The target was a DUF2288 domain-containing protein from Gammaproteobacteria.

Target sequence: MSVLDDPNLDLESRLNGQTGRIGWHELERYYARGVVRQVAKGLDLIAVGKAIIDNDQTQVEAWINNEQLRVPEDDQALAWHERNAELWALVIAPWVLVQEA

Starting minibinder: SKKEFKEKLKIFFEKLIKELEKLLEKIPKSDEKKRELLKRKIEIYKNFKENIDEFNYAQILLAIKEGYIPSPKEQVELIEEFLKLNN

Co-folded model of the target and the binder:
Amino acid sequence: MSVLDDPNLDLESRLNGQTGRIGWHELERYYARGVVRQVAKGLDLIAVGKAIIDNDQTQVEAWINNEQLRVPEDDQALAWHERNAELWALVIAPWVLVQEA
Amino acid sequence: SKKEFKEKLKIFFEKLIKELEKLLEKIPKSDEKKRELLKRKIEIYKNFKENIDEFNYAQILLAIKEGYIPSPKEQVELIEEFLKLNN
Repeated sequence: MSVLDDPNLDLESRLNGQTGRIGWHELERYYARGVVRQVAKGLDLIAVGKAIIDNDQTQVEAWINNEQLRVPEDDQALAWHERNAELWALVIAPWVLVQEA
Repeated sequence: SKKEFKEKLKIFFEKLIKELEKLLEKIPKSDEKKRELLKRKIEIYKNFKENIDEFNYAQILLAIKEGYIPSPKEQVELIEEFLKLNN
């Protein structure tokens, strides 16, 4: 079993390795599937990804209710499309978390 | 139970998919914007239905609270039922 599959490895380190800057045109197919969630600029993208993996229902609900974790509106997605915005992206399959720099 | 709630969600999404597919058959091919919007909703519901068994409860919250659930009454009922499972 490779080191990359070890469930005892530092989850934060594995999530850092899955985080990258990606242009919106490459992310649009995931937005069309309803799995893109925008993370507010003041939040740690890795911490949000970890909370979802760890099934932290209370924290995830709090972020949703405070609009800190939300579906990007269509006019936001259009603005990103027009300039091929570069976003931080973290994949938590099937979800794709995105954050403006 | 938690298993029963996931089955209820799959049935709910399947119902939405079927209703939208019937509506899509009635929309003229020339109405590209309406057809595209409807096809996107169908794809979203299919994706959620296909993945619901693999979702933990935090992920279910992402699916239902930031919802593509079209009926406010049904959304409230699903959220209330989900919250009872957390107690």

All structures and binding outcomes here were predicted by a computer model, not measured.

## Mutant 1

For E43→Q + F48→L, the model expected binding to fall sharply, and it could not place the binder reliably. Both positions lay in binder helix 2, where E43 had made no stable contact and F48 had rested against target G34 and W95. Losing the aromatic ring was therefore the likelier cause.

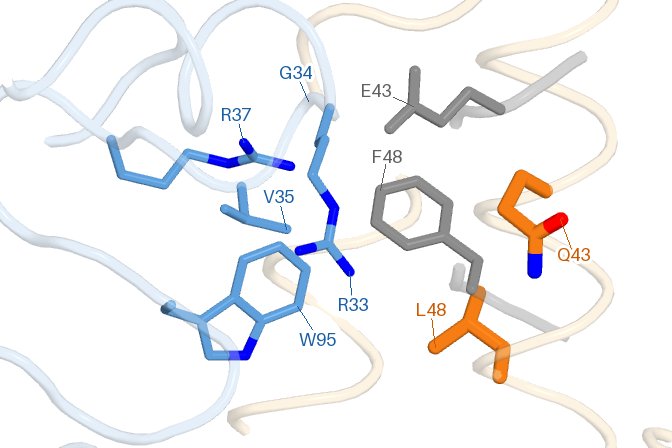
F48→L + E43→Q, with old side chains in gray, new ones in orange, and target R33, G34, V35, R37 and W95 in blue. In every panel, a dashed line is a polar contact in that particular model; the text follows the consensus of the predictions, so the two can differ.

## Mutant 2

The N56→H + E66→L mutant came out far below the parent in predicted affinity, with no dependable binding mode. N56, in the binder loop before helix 3, had hydrogen-bonded to the backbone of target I52, while E66 in helix 3 had touched target R70. Histidine may not have reproduced the short amide's geometry, though leucine could also have contributed.

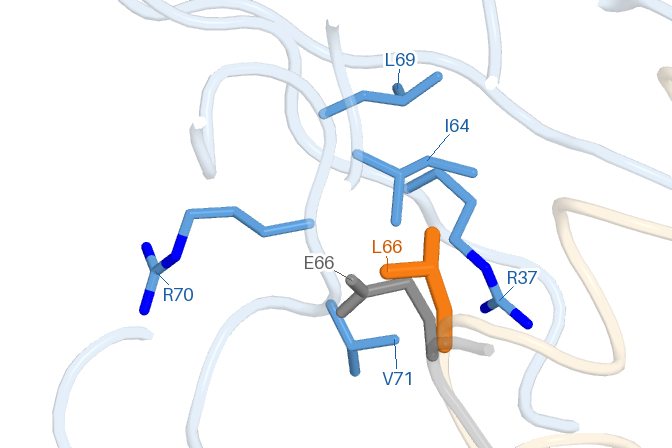
E66→L beside target R37, I64, L69, R70 and V71.

## Mutant 3

Following N47→K + N56→D, the binder was predicted to bind much more weakly, and no convincing complex emerged. N47 in helix 2 had only grazed target R33, so suspicion fell again on position 56. Aspartate matches asparagine in size, but its side chain cannot donate a hydrogen bond to a backbone carbonyl.

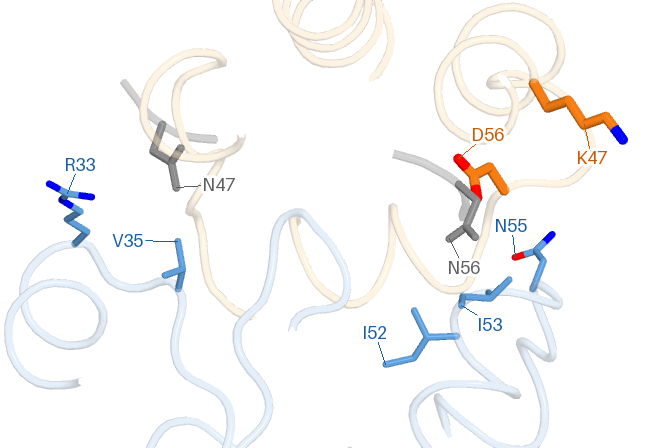
N56→D + N47→K near target R33, I52, I53 and N55.

## Mutant 4

The F48→Q + F55→L mutant's computed affinity sank far below the parent's, and its placement was uncertain. Both phenylalanines had leaned on target W95, with F55 in the binder loop also reaching target P94. Removing two rings at once probably left this nonpolar patch poorly covered.

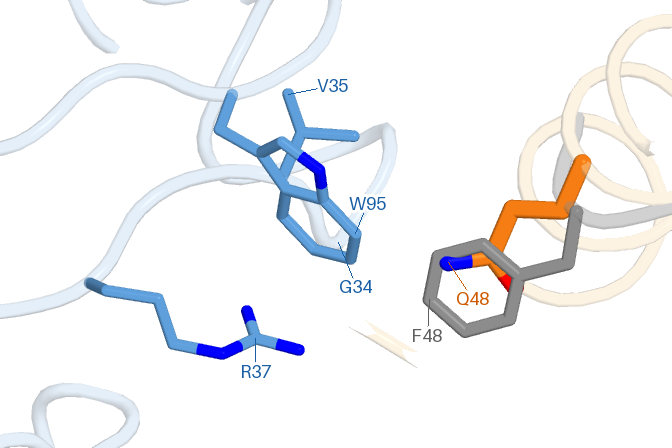
F48→Q, overlaid on the parent's pose, with target G34, V35, R37 and W95.

## Mutant 5

For Y57→A + L62→D, both in helix 3, the model expected a steep fall in binding and found no reliable fit. Y57 had touched target Q57 and bonded to target N55 through its backbone, which alanine could also offer. L62 had nestled among target I52, L69 and W95, hydrophobic surroundings where a charge was probably costly.

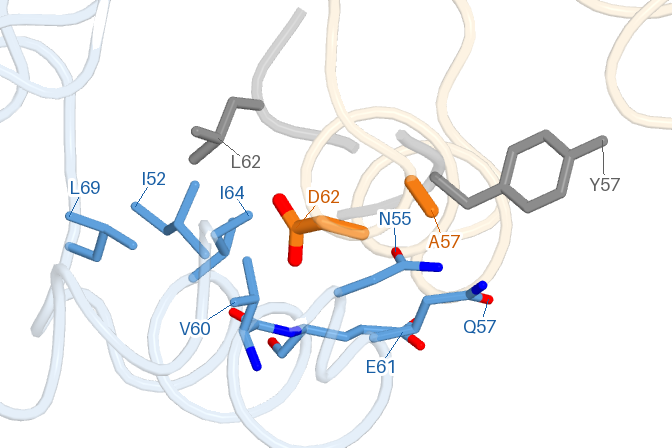
L62→D + Y57→A, overlaid on the parent's pose, with target I52, N55, Q57 and L69.

## Mutant 6

F55→M + L83→K registered a gain in predicted affinity and became the parent. Flexible, nonpolar methionine kept the loop's contacts with target P94 and W95. In helix 4, where L83 had made no lasting contact, lysine formed a salt bridge with target E61.

Elsewhere, binder N47 gained a hydrogen bond to target R33 and binder Q59 gained one to the backbone of target A93, while binder L62 lost touch with target I52. The new charge pair was a plausible benefit, but neither substitution was tested alone.

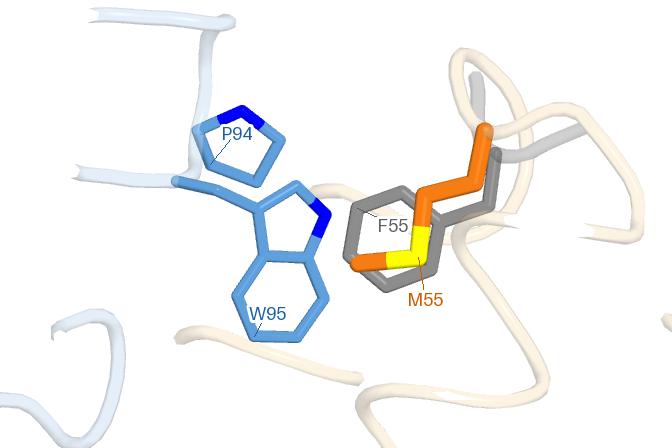
F55→M against target P94 and W95.

## Mutant 7

After R40→K + A58→G, modelled binding was far weaker, with no trustworthy complex. R40 in helix 2 had touched target A32 and paired with target D74. A58 in helix 3 had fitted against target N55, Q57 and V60. Glycine removes the methyl group and tends to loosen helices, while lysine keeps arginine's charge but not its hydrogen-bond geometry, so either could have hurt.

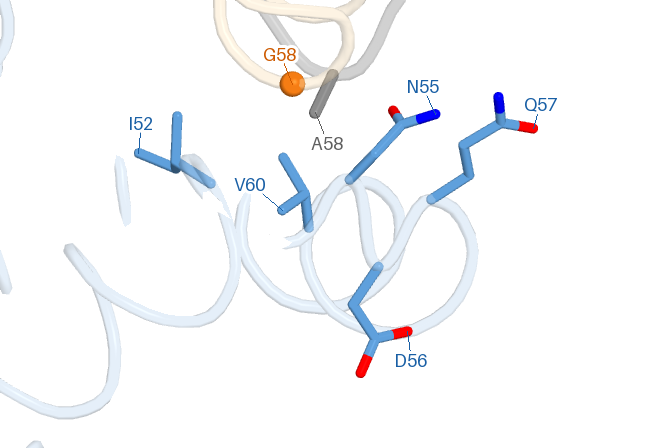
A58→G among target I52, N55, D56, Q57 and V60.

## Mutant 8

The Y57→F + N86→H mutant's predicted affinity stayed about level, and the parent was retained. F57 preserved the backbone bond to target N55 and the contact with target Q57, suggesting that the hydroxyl was dispensable. In helix 4, H86 kept asparagine's hydrogen bond to target Q57 and added some packing there, while binder N47 lost its bond to target R33.

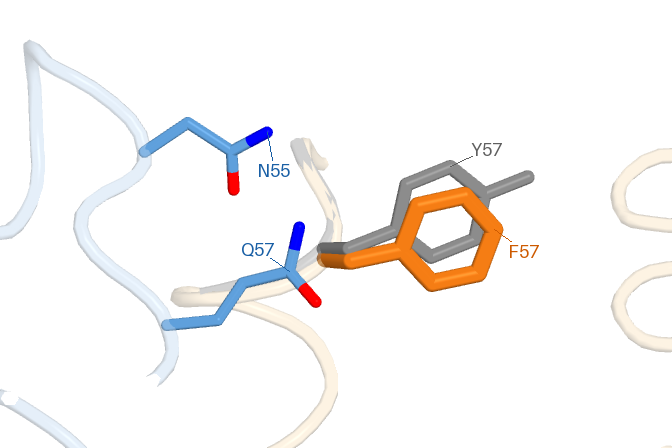
Y57→F next to target N55 and Q57.

## Mutant 9

For R40→F + L62→V, the model expected binding to drop greatly and could not settle on a placement. Phenylalanine could not replace arginine's salt bridge with target D74. Valine, shorter and less suited to a helix than leucine, may also have fallen short of target I64, L69 and W95.

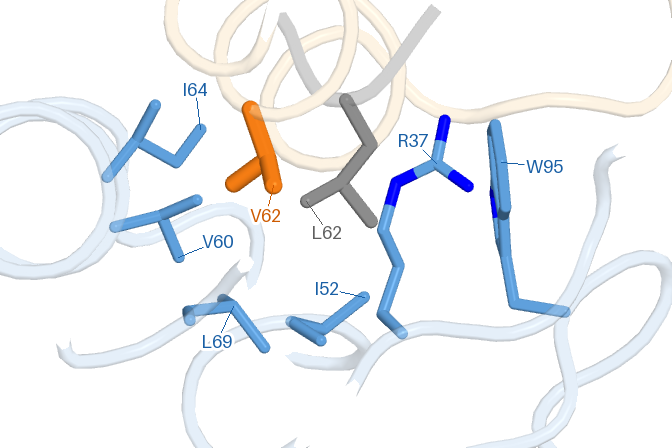
L62→V, overlaid on the parent's pose, with target R37, I64, L69 and W95.

## Mutant 10

The F48→N + L61→Y mutant was marked down in predicted affinity. N48 hydrogen-bonded to target R37 but gave up the ring's contacts with target G34 and W95. In helix 3, Y61 traded leucine's contact with target Q57 for target E61, I64 and N65, hydrogen-bonding to the last.

Binder M55 also lost target W95, and binder I44 and N47 lost interactions with target R33. The added contacts apparently did not repay the losses around helix 2.

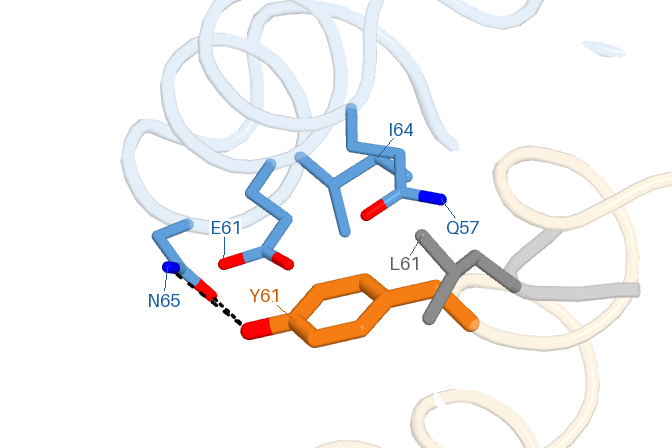
L61→Y alongside target Q57, E61, I64 and N65.

## Mutant 11

Following E66→Q + S71→D, the binder was predicted to bind more strongly, and both substitutions were carried forward. E66 had simply lain against target R70 and V71. Q66 hydrogen-bonded to target R37 and the backbone of target L69, and touched target I64 and V71.

Unlike a carboxylate, an amide can both donate and accept hydrogen bonds. This was the likelier source of the gain, since binder loop position 71 made no persistent contact before or after.

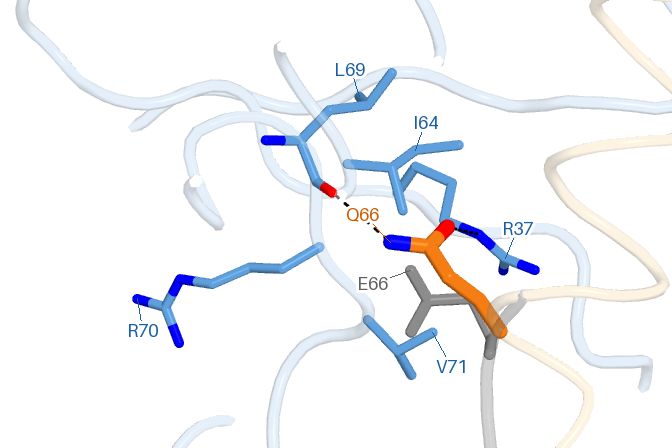
E66→Q with target R37, I64, L69, R70 and V71.

## Mutant 12

The L62→Y mutant's computed affinity fell far below the parent's, leaving no credible bound arrangement. As a lone substitution, it isolated position 62. The space that leucine occupied between target I64, L69 and W95 probably could not take a large, rigid ring with a polar tip.

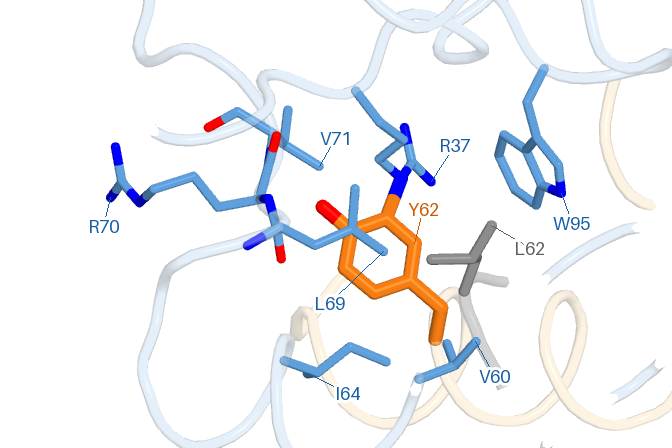
L62→Y amid target R37, V60, I64, L69 and W95.

## Mutant 13

For E43→R + I44→V, the model expected binding to hold, and the parent stayed. Position 43 merely brushed the target, at R33 before and A32 after. The smaller V44 kept target G34 but no longer reached target R33. This stretch of helix 2 seemed to tolerate a charge reversal together with a small trim.

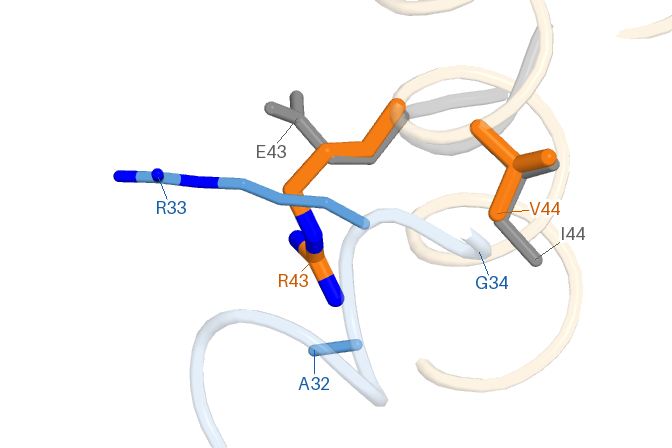
I44→V + E43→R near target A32, R33 and G34.

## Mutant 14

F48→Y + Q59→M moved predicted affinity up and became the parent. Y48 retained the ring contacts with target G34 and W95 and added hydrogen bonds to target R37 and the G34 backbone. In helix 3, M59 lost glutamine's bond to the backbone of target A93 but offered a less polar side chain to the same target neighbours, I52 and W95. Binder N56 also gained a bond to the backbone of target I53. Either substitution, or both, could have helped.

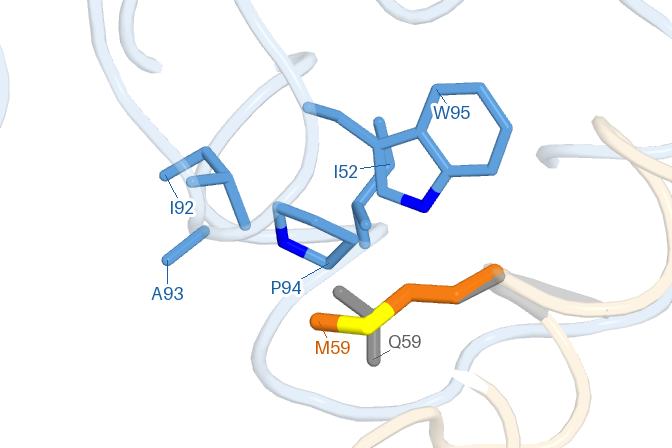
Q59→M beside target I52, I92, A93, P94 and W95.

## Mutant 15

After Y48→M + N56→W, predicted binding was much weaker and the complex was poorly defined. Methionine removed both the ring and the hydroxyl that had engaged target G34, R37 and W95. Tryptophan put a bulky group where a compact amide had bonded to the backbone of target I52 and I53. The two effects could not be separated.

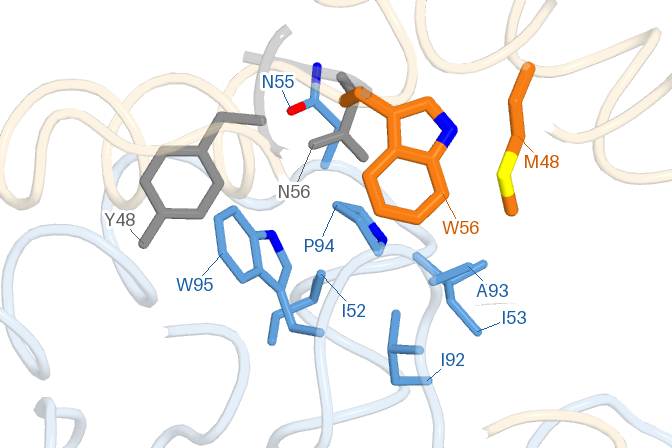
N56→W + Y48→M with target I52, I53, N55, P94 and W95.

## Mutant 16

The A63→I mutant's predicted affinity rose above the parent's, and the substitution was kept. This helix 3 position touched target W95 both before and after, while binder Y48 lost its own contact with that residue. No new partner explained the gain, but the larger hydrophobic side chain plausibly covered the indole ring more fully.

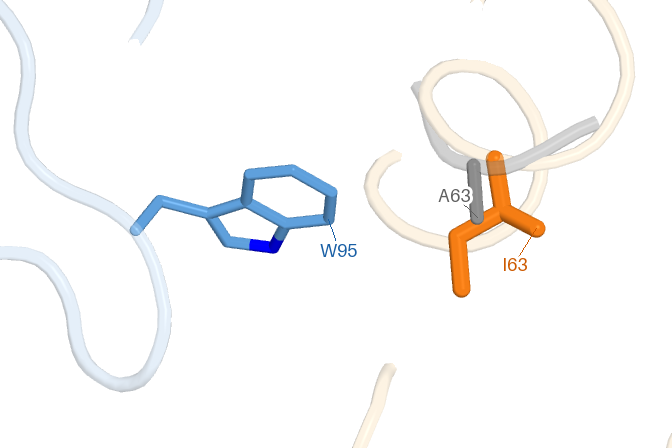
A63→I against target W95.

## Mutant 17

For N51→Y + L62→D, the model expected binding to fall. In helix 2, Y51 kept the contact with target P94 and added a hydrogen bond to target R33. D62 formed a salt bridge with target R37 but lost leucine's backbone bond to it and the contact with target L69. Binder Q66 also lost its hydrogen bond to target R37. The charge pair probably did not compensate for putting a carboxylate in a largely nonpolar site.

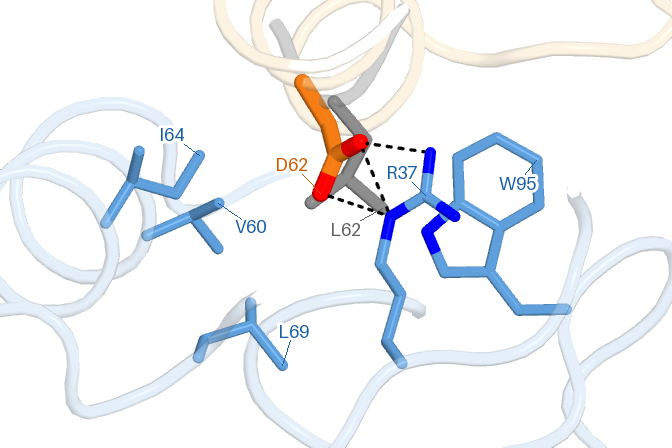
L62→D among target R37, V60, I64, L69 and W95.

## What the target wanted

The best design was mutant 16, which carried F48→Y + F55→M + Q59→M + A63→I + E66→Q + S71→D + L83→K. Its interface was modelled with confidence, and its predicted binding was far better than the starting design's.

Final sequence: SKKEFKEKLKIFFEKLIKELEKLLEKIPKSDEKKRELLKRKIEIYKNYKENIDEMNYAMILLIIKQGYIPDPKEQVELIEEFKKLNN

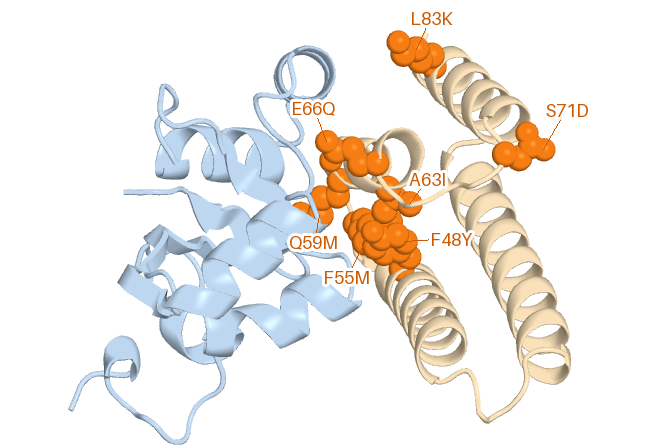
The whole final complex, with the target pale blue, the binder pale orange and side chains that differ from the start as orange spheres.

The predictions favored a hydrophobic cluster around target W95, made of binder M55, M59, L62 and I63. Single substitutions supported leucine over tyrosine at 62 and isoleucine over alanine at 63. The other preferences were inferred from paired changes.

Around that cluster, the favored binder had an aromatic ring at 48 against target G34, asparagine at 56 to bond with the target backbone, and alanine at 58. It also had glutamine at 66 for target R37 and L69, and lysine at 83 opposite target E61. Binder positions 43, 44, 57 and 86 tolerated some change.

The predictions disfavored mutants that removed the ring at 48, replaced N56 or R40, put glycine at 58, or made position 62 shorter, bulkier or charged. New polar contacts tended to accompany predicted gains when the nonpolar packing was largely preserved.